# Nanobody substitutions against flagellar assembly factor FliW

The site on FliW, a flagellar assembly factor from Eubacteriales, mixes hydrophobic side chains and exposed strand backbone with acidic and basic loops. A nanobody binding here has to cover the greasy parts without stranding polar groups. Nothing was measured: all structures and outcomes come from a structure prediction model.

Target sequence, possibly a single domain: MKIVFEKGLPGFENHKNFEISEIEENPKFKVVNSMDDKSVGFIAVSPFDIKKDYEIKLDADTINLLKIDKPEDVLLLNLVTLGKKLENSTVNLKAPLVMSVKNKLGVQLILQDDKYDIKEPLIGCGKDVSNF

Starting nanobody: DVQLVESGGGVVQPGGSLRLSCVASGYTDDLGFTGWYRQAPGKEREKVAHILTEDLISYADSAKGRFTISRDESKNTVYLQMNSLRPEDTAAYYCRAYRGSVILYYWGQGTLVTVSS

Predicted starting complex, target first:
Amino acid sequence: MKIVFEKGLPGFENHKNFEISEIEENPKFKVVNSMDDKSVGFIAVSPFDIKKDYEIKLDADTINLLKIDKPEDVLLLNLVTLGKKLENSTVNLKAPLVMSVKNKLGVQLILQDDKYDIKEPLIGCGKDVSNF
Amino acid sequence: DVQLVESGGGVVQPGGSLRLSCVASGYTDDLGFTGWYRQAPGKEREKVAHILTEDLISYADSAKGRFTISRDESKNTVYLQMNSLRPEDTAAYYCRAYRGSVILYYWGQGTLVTVSS
Repeated sequence: MKIVFEKGLPGFENHKNFEISEIEENPKFKVVNSMDDKSVGFIAVSPFDIKKDYEIKLDADTINLLKIDKPEDVLLLNLVTLGKKLENSTVNLKAPLVMSVKNKLGVQLILQDDKYDIKEPLIGCGKDVSNF
Repeated sequence: DVQLVESGGGVVQPGGSLRLSCVASGYTDDLGFTGWYRQAPGKEREKVAHILTEDLISYADSAKGRFTISRDESKNTVYLQMNSLRPEDTAAYYCRAYRGSVILYYWGQGTLVTVSS
């Protein structure tokens, strides 16, 4: 799936064209690769695999930027830092990638409240690696 | 820049063994997602094995029980131990790596494995 981040990503503002794909046999993990420089990429997961009640509010500027008509057109992904084991891995829940699947547009938001962490454990206190 | 260099390929008889190495060079302390892939002549590149984390290791059905992926973080090296090699394992073998939260996604140059009598 190809997505355009018109503003780029924070720290990678010159990278606007991205391809999102699944990791074979671990499809909960996505790869977000720059098409502008194929050596640049990120690993991501759905925040709903981490916190089932994950919630963000989109402001009017974001809705207009992505041309969002309805909620089901929105895809959320959050960047992962893989450690040695899953229990050492974290996900940045404070800075979601917000995408319109219909319009192939995306933006990374930095959430302004303190509800979510930059280094949320990828697996919770249950520590069940089988969920991945 | 991160660079991946595969080595350890060669010619081996059926039933033989080879150990492939992939050395990652660059300014990172930890390897992230790493994997081995192969491409036989006239075929698409396919996964052989990968490590997302030490507790999420996956093998293609054709590799299970015969191949073992591992890595040595102190050497920034990913290995593929290949045992009980068959002629259908003949392919170019490539490694792939992601590193840290700022991920540089690479393919290596490949190393050729030929299994024939």

Numbering is sequential along each chain and follows no antibody scheme. Each round makes substitutions in the current lead, initially the starting nanobody, and is compared with it.

Round 1. L52K replaces a CDR2 leucine that rests against target N26 and F29. The substitution is predicted to be damaging, and the starting design stays. The variant has no reliable placement, but a charge probably suits this partly aromatic surface poorly.

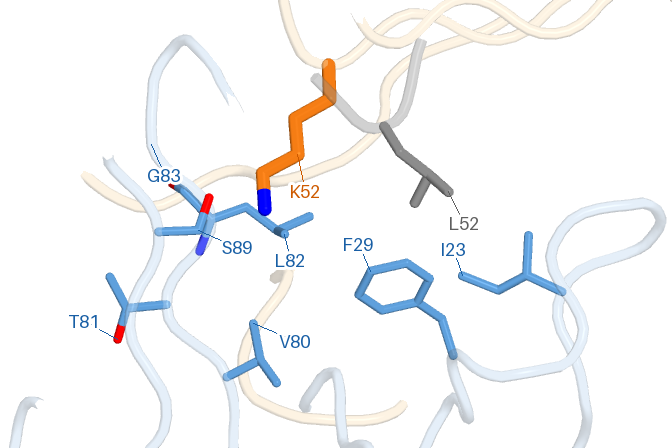
L52K overlaid on the earlier pose near target I23, F29 and L82, with the old side chain gray, the new one orange and target residues blue. Only one of the repeated predictions is pictured each time, with dashes for its possible hydrogen bonds; only those that persist from model to model count as bonds in the text.

Round 2. E54T, I103Y and Y106L come together. In CDR2, E54 makes a salt bridge and backbone hydrogen bond with target K84. In CDR3, I103 pairs with the backbone of target G41 and covers F42 and I43, while Y106 touches target S39. The variant is inferior by the score. Its pose is uncertain, and no single substitution can be blamed.

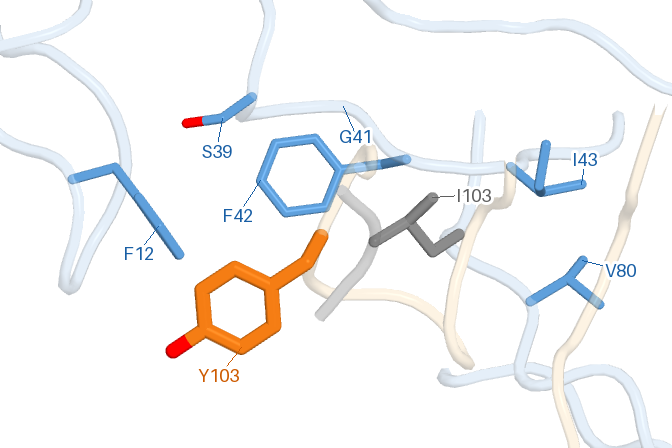
I103Y with target F12, G41, F42 and I43.

Round 3. D55E and S58L alter CDR2, where D55 lies against target K85 and hydrogen-bonds to the L86 backbone, and S58 hydrogen-bonds to target E25. The pair is predicted to be damaging. No dependable pose emerges, though a longer acid could misplace one bond and leucine's side chain cannot make the other.

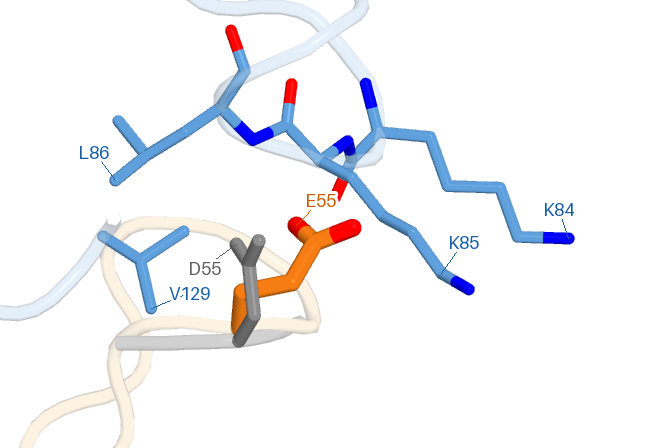
D55E overlaid on the earlier pose beside target K84, K85 and L86.

Round 4. F33M, Y105T and Y106K replace three aromatics. F33 in CDR1 covers target I23 and I43, Y105 touches target N33 and pairs with the S39 backbone, and Y106 also meets S39. By the score, the result is inferior. Lost ring packing may contribute, but the modelled complex is too uncertain to tell.

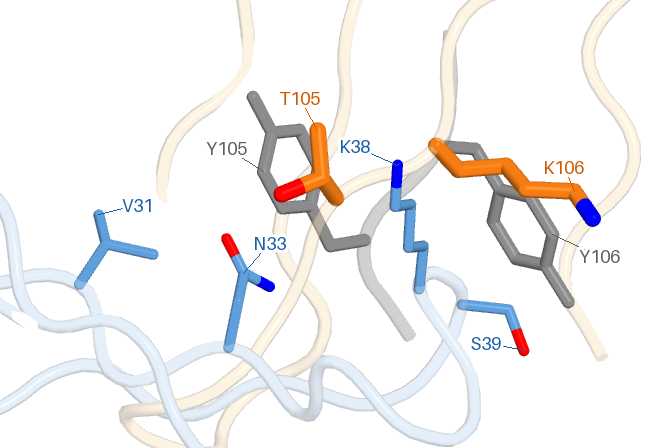
Y105T and Y106K overlaid on the earlier pose near target N33 and S39.

Round 5. T53D and E54Q shift a negative charge along CDR2. T53 sits against target K85 and L86, and E54 pairs with target K84. The shift is predicted to be damaging. The new contacts are unresolved, although glutamine necessarily forfeits the salt bridge.

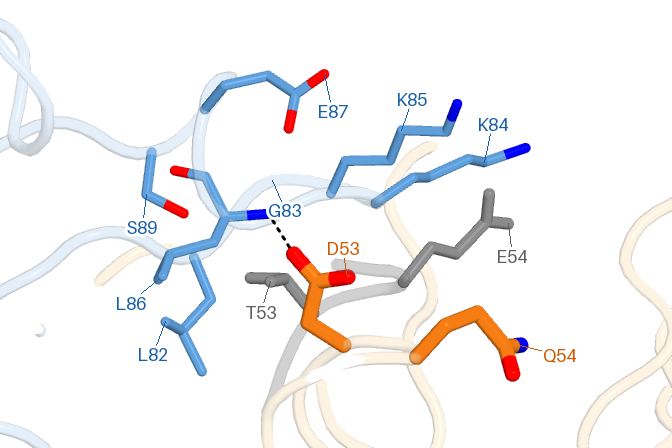
T53D and E54Q beside target K84, K85 and L86.

Round 6. V102A shortens a CDR3 side chain that touches target F12. It is predicted to be tolerated, with no gain, so the current lead stays. The valine may contribute little, though the variant's pose is unreliable.

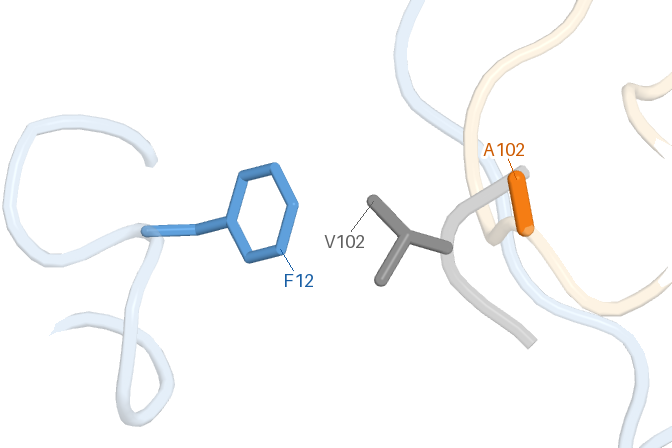
V102A beside target F12.

Round 7. T53V removes a hydroxyl beside target K85 and L86, while L104F enlarges a CDR3 residue lying on target V40. This more hydrophobic variant is inferior by the score. Without a trustworthy pose, the cause remains open.

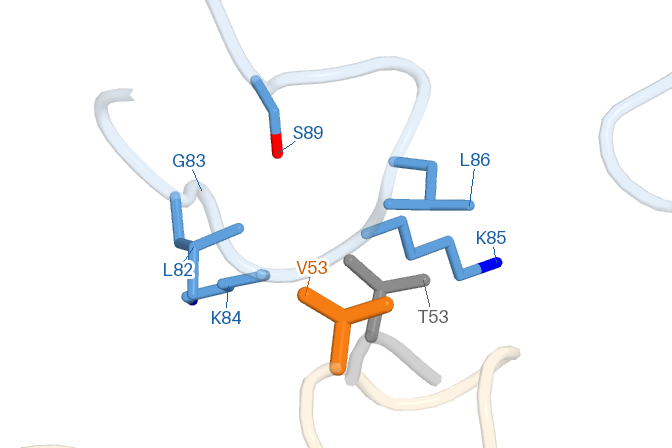
T53V near target L82, K85 and L86.

Round 8. L52I, T53V and I103G change the residues facing target N26 and F29, K85 and L86, and G41 to I43, respectively. The combination is predicted to be damaging and lacks a credible placement. Glycine may loosen the strand pairing, but its effect is not isolated.

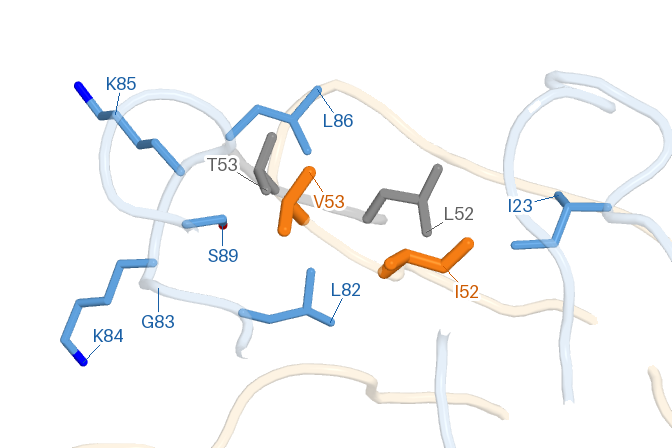
L52I and T53V near target I23, L82 and K85.

Round 9. G100Q and I103S both fall in CDR3. G100 only grazes target T81, whereas I103 spans target G41 to I43. The variant is far superior by the score and becomes the current lead. Q100 lies against target T81 and L82 and hydrogen-bonds to the L82 backbone. S103 keeps the G41 backbone bond and touches target F12 and F42, while binder S101 and V102 release target T81 and F12. A new polar anchor and a less crowded strand could both help, and their shares are unknown.

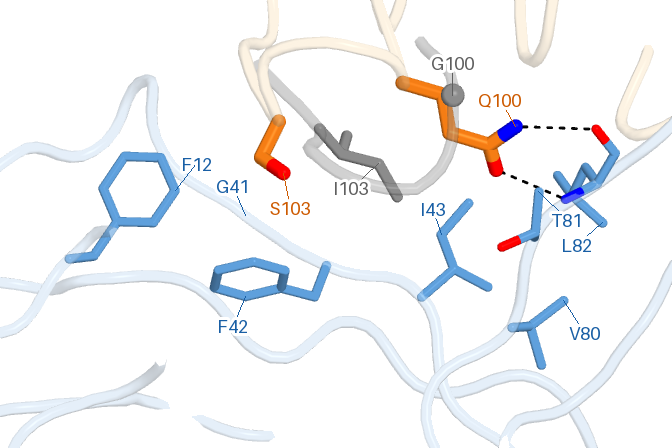
G100Q and I103S with target F12, G41, F42, T81 and L82.

Round 10. F33Y, S58G and L104R touch all three CDRs. In the current lead, F33 contacts target I23, S58 hydrogen-bonds to target N26, and L104 rests on target S39 and V40. The set is predicted to be advantageous and is carried forward. Y33 reaches both I23 and I43, while G58 makes little contact. R104 keeps V40, hydrogen-bonds to S39 and forms a salt bridge with target D37. Framework K64 replaces K47 as the partner of target E25. Arginine's long stem and charged tip plausibly suit this mixed patch, but the gain belongs to the set.

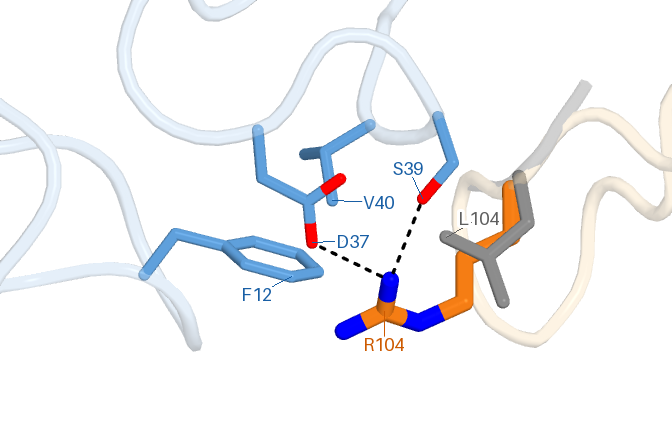
L104R with target D37, S39 and V40.

Round 11. The substitutions are E54Q, D55V and Y98I. E54 pairs with target K84, D55 bonds to the target L86 backbone, and Y98 in CDR3 bonds to the target G41 backbone while covering I43. The variant is inferior by the score, leaving the current lead unchanged. Q54 scarcely reaches K84, V55 meets target V129 instead of L86, and I98 retains only packing against G41. The lost polar links probably outweigh the new contacts.

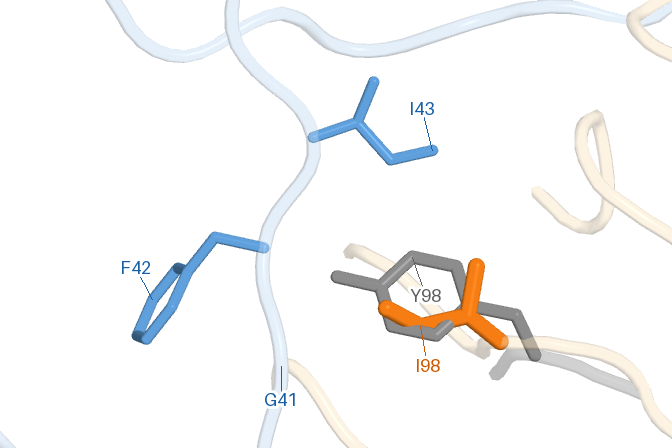
Y98I with target G41, F42 and I43.

Round 12. G32V adds a side chain at a CDR1 position with no steady target contact. It is predicted to be advantageous and joins the current lead. V32 settles against target L82, so covering that leucine is the likely benefit. Elsewhere, binder E54 loses its salt bridge to target K84, framework E73 contacts that lysine, and binder Y105 gains a hydrogen bond to target N33.

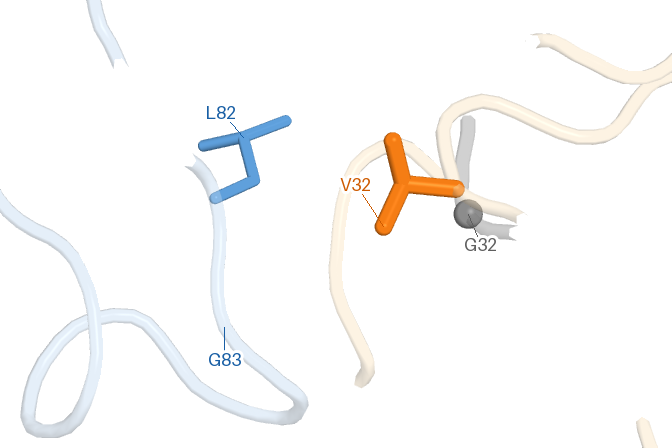
G32V beside target L82 and G83.

Round 13. G58Y and Y105R are combined. G58 just brushes target E25 and N26, while Y105 contacts target N33, S39 and V40. The pair is predicted to be severely damaging and is dropped. Y58 meets target E24 and E25, but R105 keeps only the S39 backbone bond, and binder H50 loses target I23 and N26. Both the missing ring at 105 and crowding at 58 could be responsible.

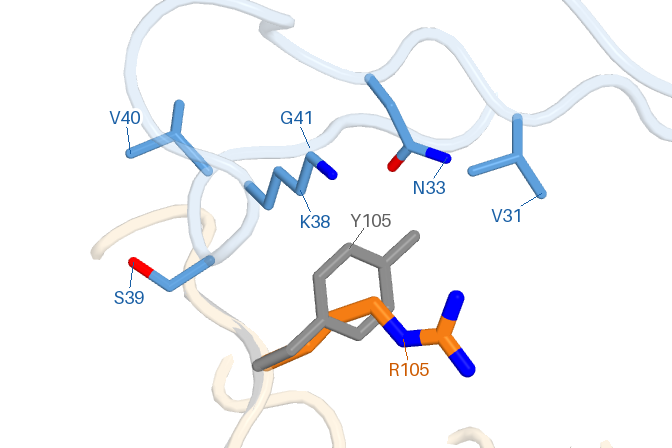
Y105R near target N33, S39 and V40.

Round 14. L52I, now alone, reshapes a residue touching target I23, N26, F29 and L82. The variant is level by the score, and leucine is retained. I52 keeps all but F29, and binder H50 loses target I23. Given the lysine result, hydrophobic character seems to matter more here than exact branching.

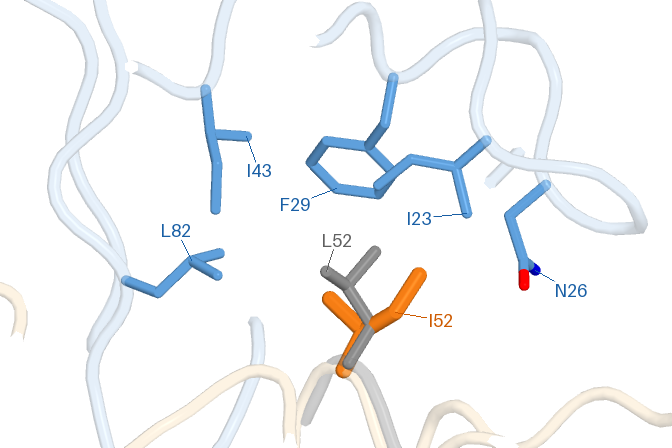
L52I among target I23, N26, F29 and L82.

Round 15. E54D shortens a residue lying along target K84 and K85, and Q100Y replaces the glutamine that bonds to target L82. The result is far inferior by the score. D54 retains only its K84 backbone bond, and Y100 touches only target T81. Weakening two holds on the same target segment probably explains the drop.

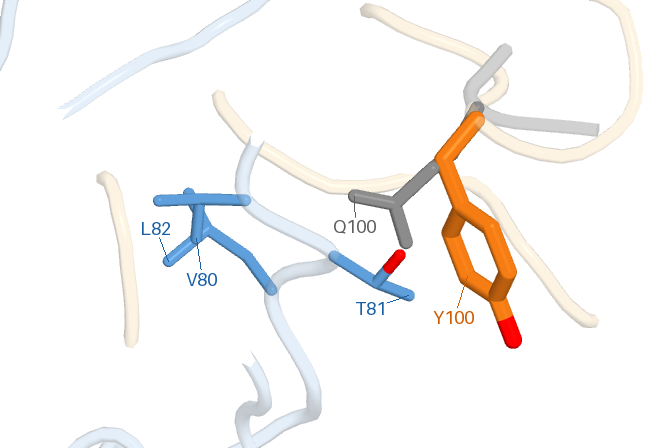
Q100Y with target V80, T81 and L82.

Round 16. T53R lengthens a residue tucked against target L82 and K85. The prediction is that this is highly damaging. R53 turns to target G83 and K84, bonding to the G83 backbone, while binder Y33 loses target I23 and I43 and binder L52 loses target N26. A bulky cation beside two lysines probably disturbs the neighboring packing.

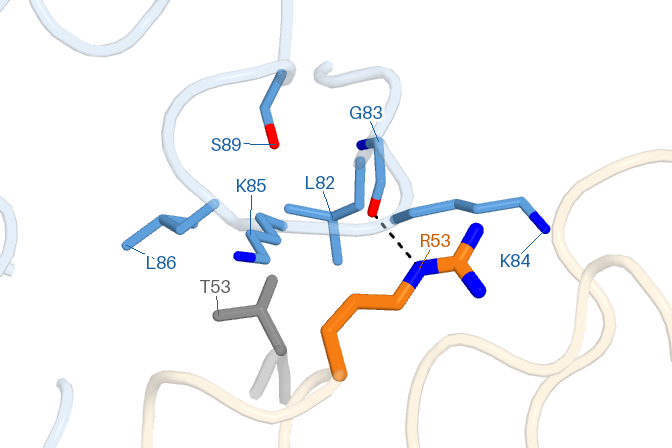
T53R near target L82, G83, K84 and K85.

Round 17. Q100I and S103W replace polar residues that bond to the backbone at target L82 and G41, respectively. The variant is inferior by the score and is not kept. W103 preserves serine's contacts, but I100 loses L82, and framework R71 comes close to the like-charged target K84. The lost glutamine bond is a plausible cause, though tryptophan's bulk may also matter.

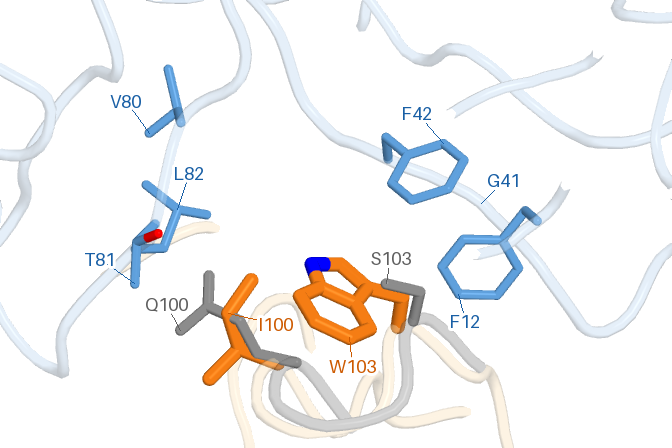
Q100I and S103W with target F12, F42, T81 and L82.

The best design is the lead from round 12, carrying G32V, F33Y, S58G, G100Q, I103S and L104R. It is far superior to the start by the score, and its interface is modelled with confidence.

Final nanobody: DVQLVESGGGVVQPGGSLRLSCVASGYTDDLVYTGWYRQAPGKEREKVAHILTEDLIGYADSAKGRFTISRDESKNTVYLQMNSLRPEDTAAYYCRAYRQSVSRYYWGQGTLVTVSS

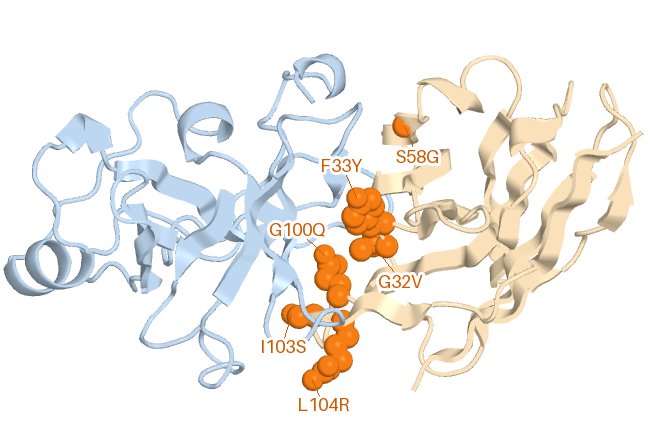
The final complex, with the target pale blue, the nanobody pale orange and side chains that differ from the start as orange spheres.

The predictions favor hydrophobic cover of target I23, F29, I43 and L82 by binder V32, Y33 and leucine or isoleucine at 52, with L56 reaching target L86 and F132. They also favor hydrogen bonds to the target backbone: binder Q100 to L82, Y98 and S103 to G41, Y105 to S39, E54 to K84, and D55 to L86. Around these, binder R104 pairs with target D37, K64 with E25, and E73 with K84. Positions 53, 58 and 103 are small in the best design.

The predictions disfavor lysine at binder position 52 and arginine at 53, each tested alone. Replacing Q100 or Y105, or shortening E54, also looks risky, although that evidence comes only from combined substitutions.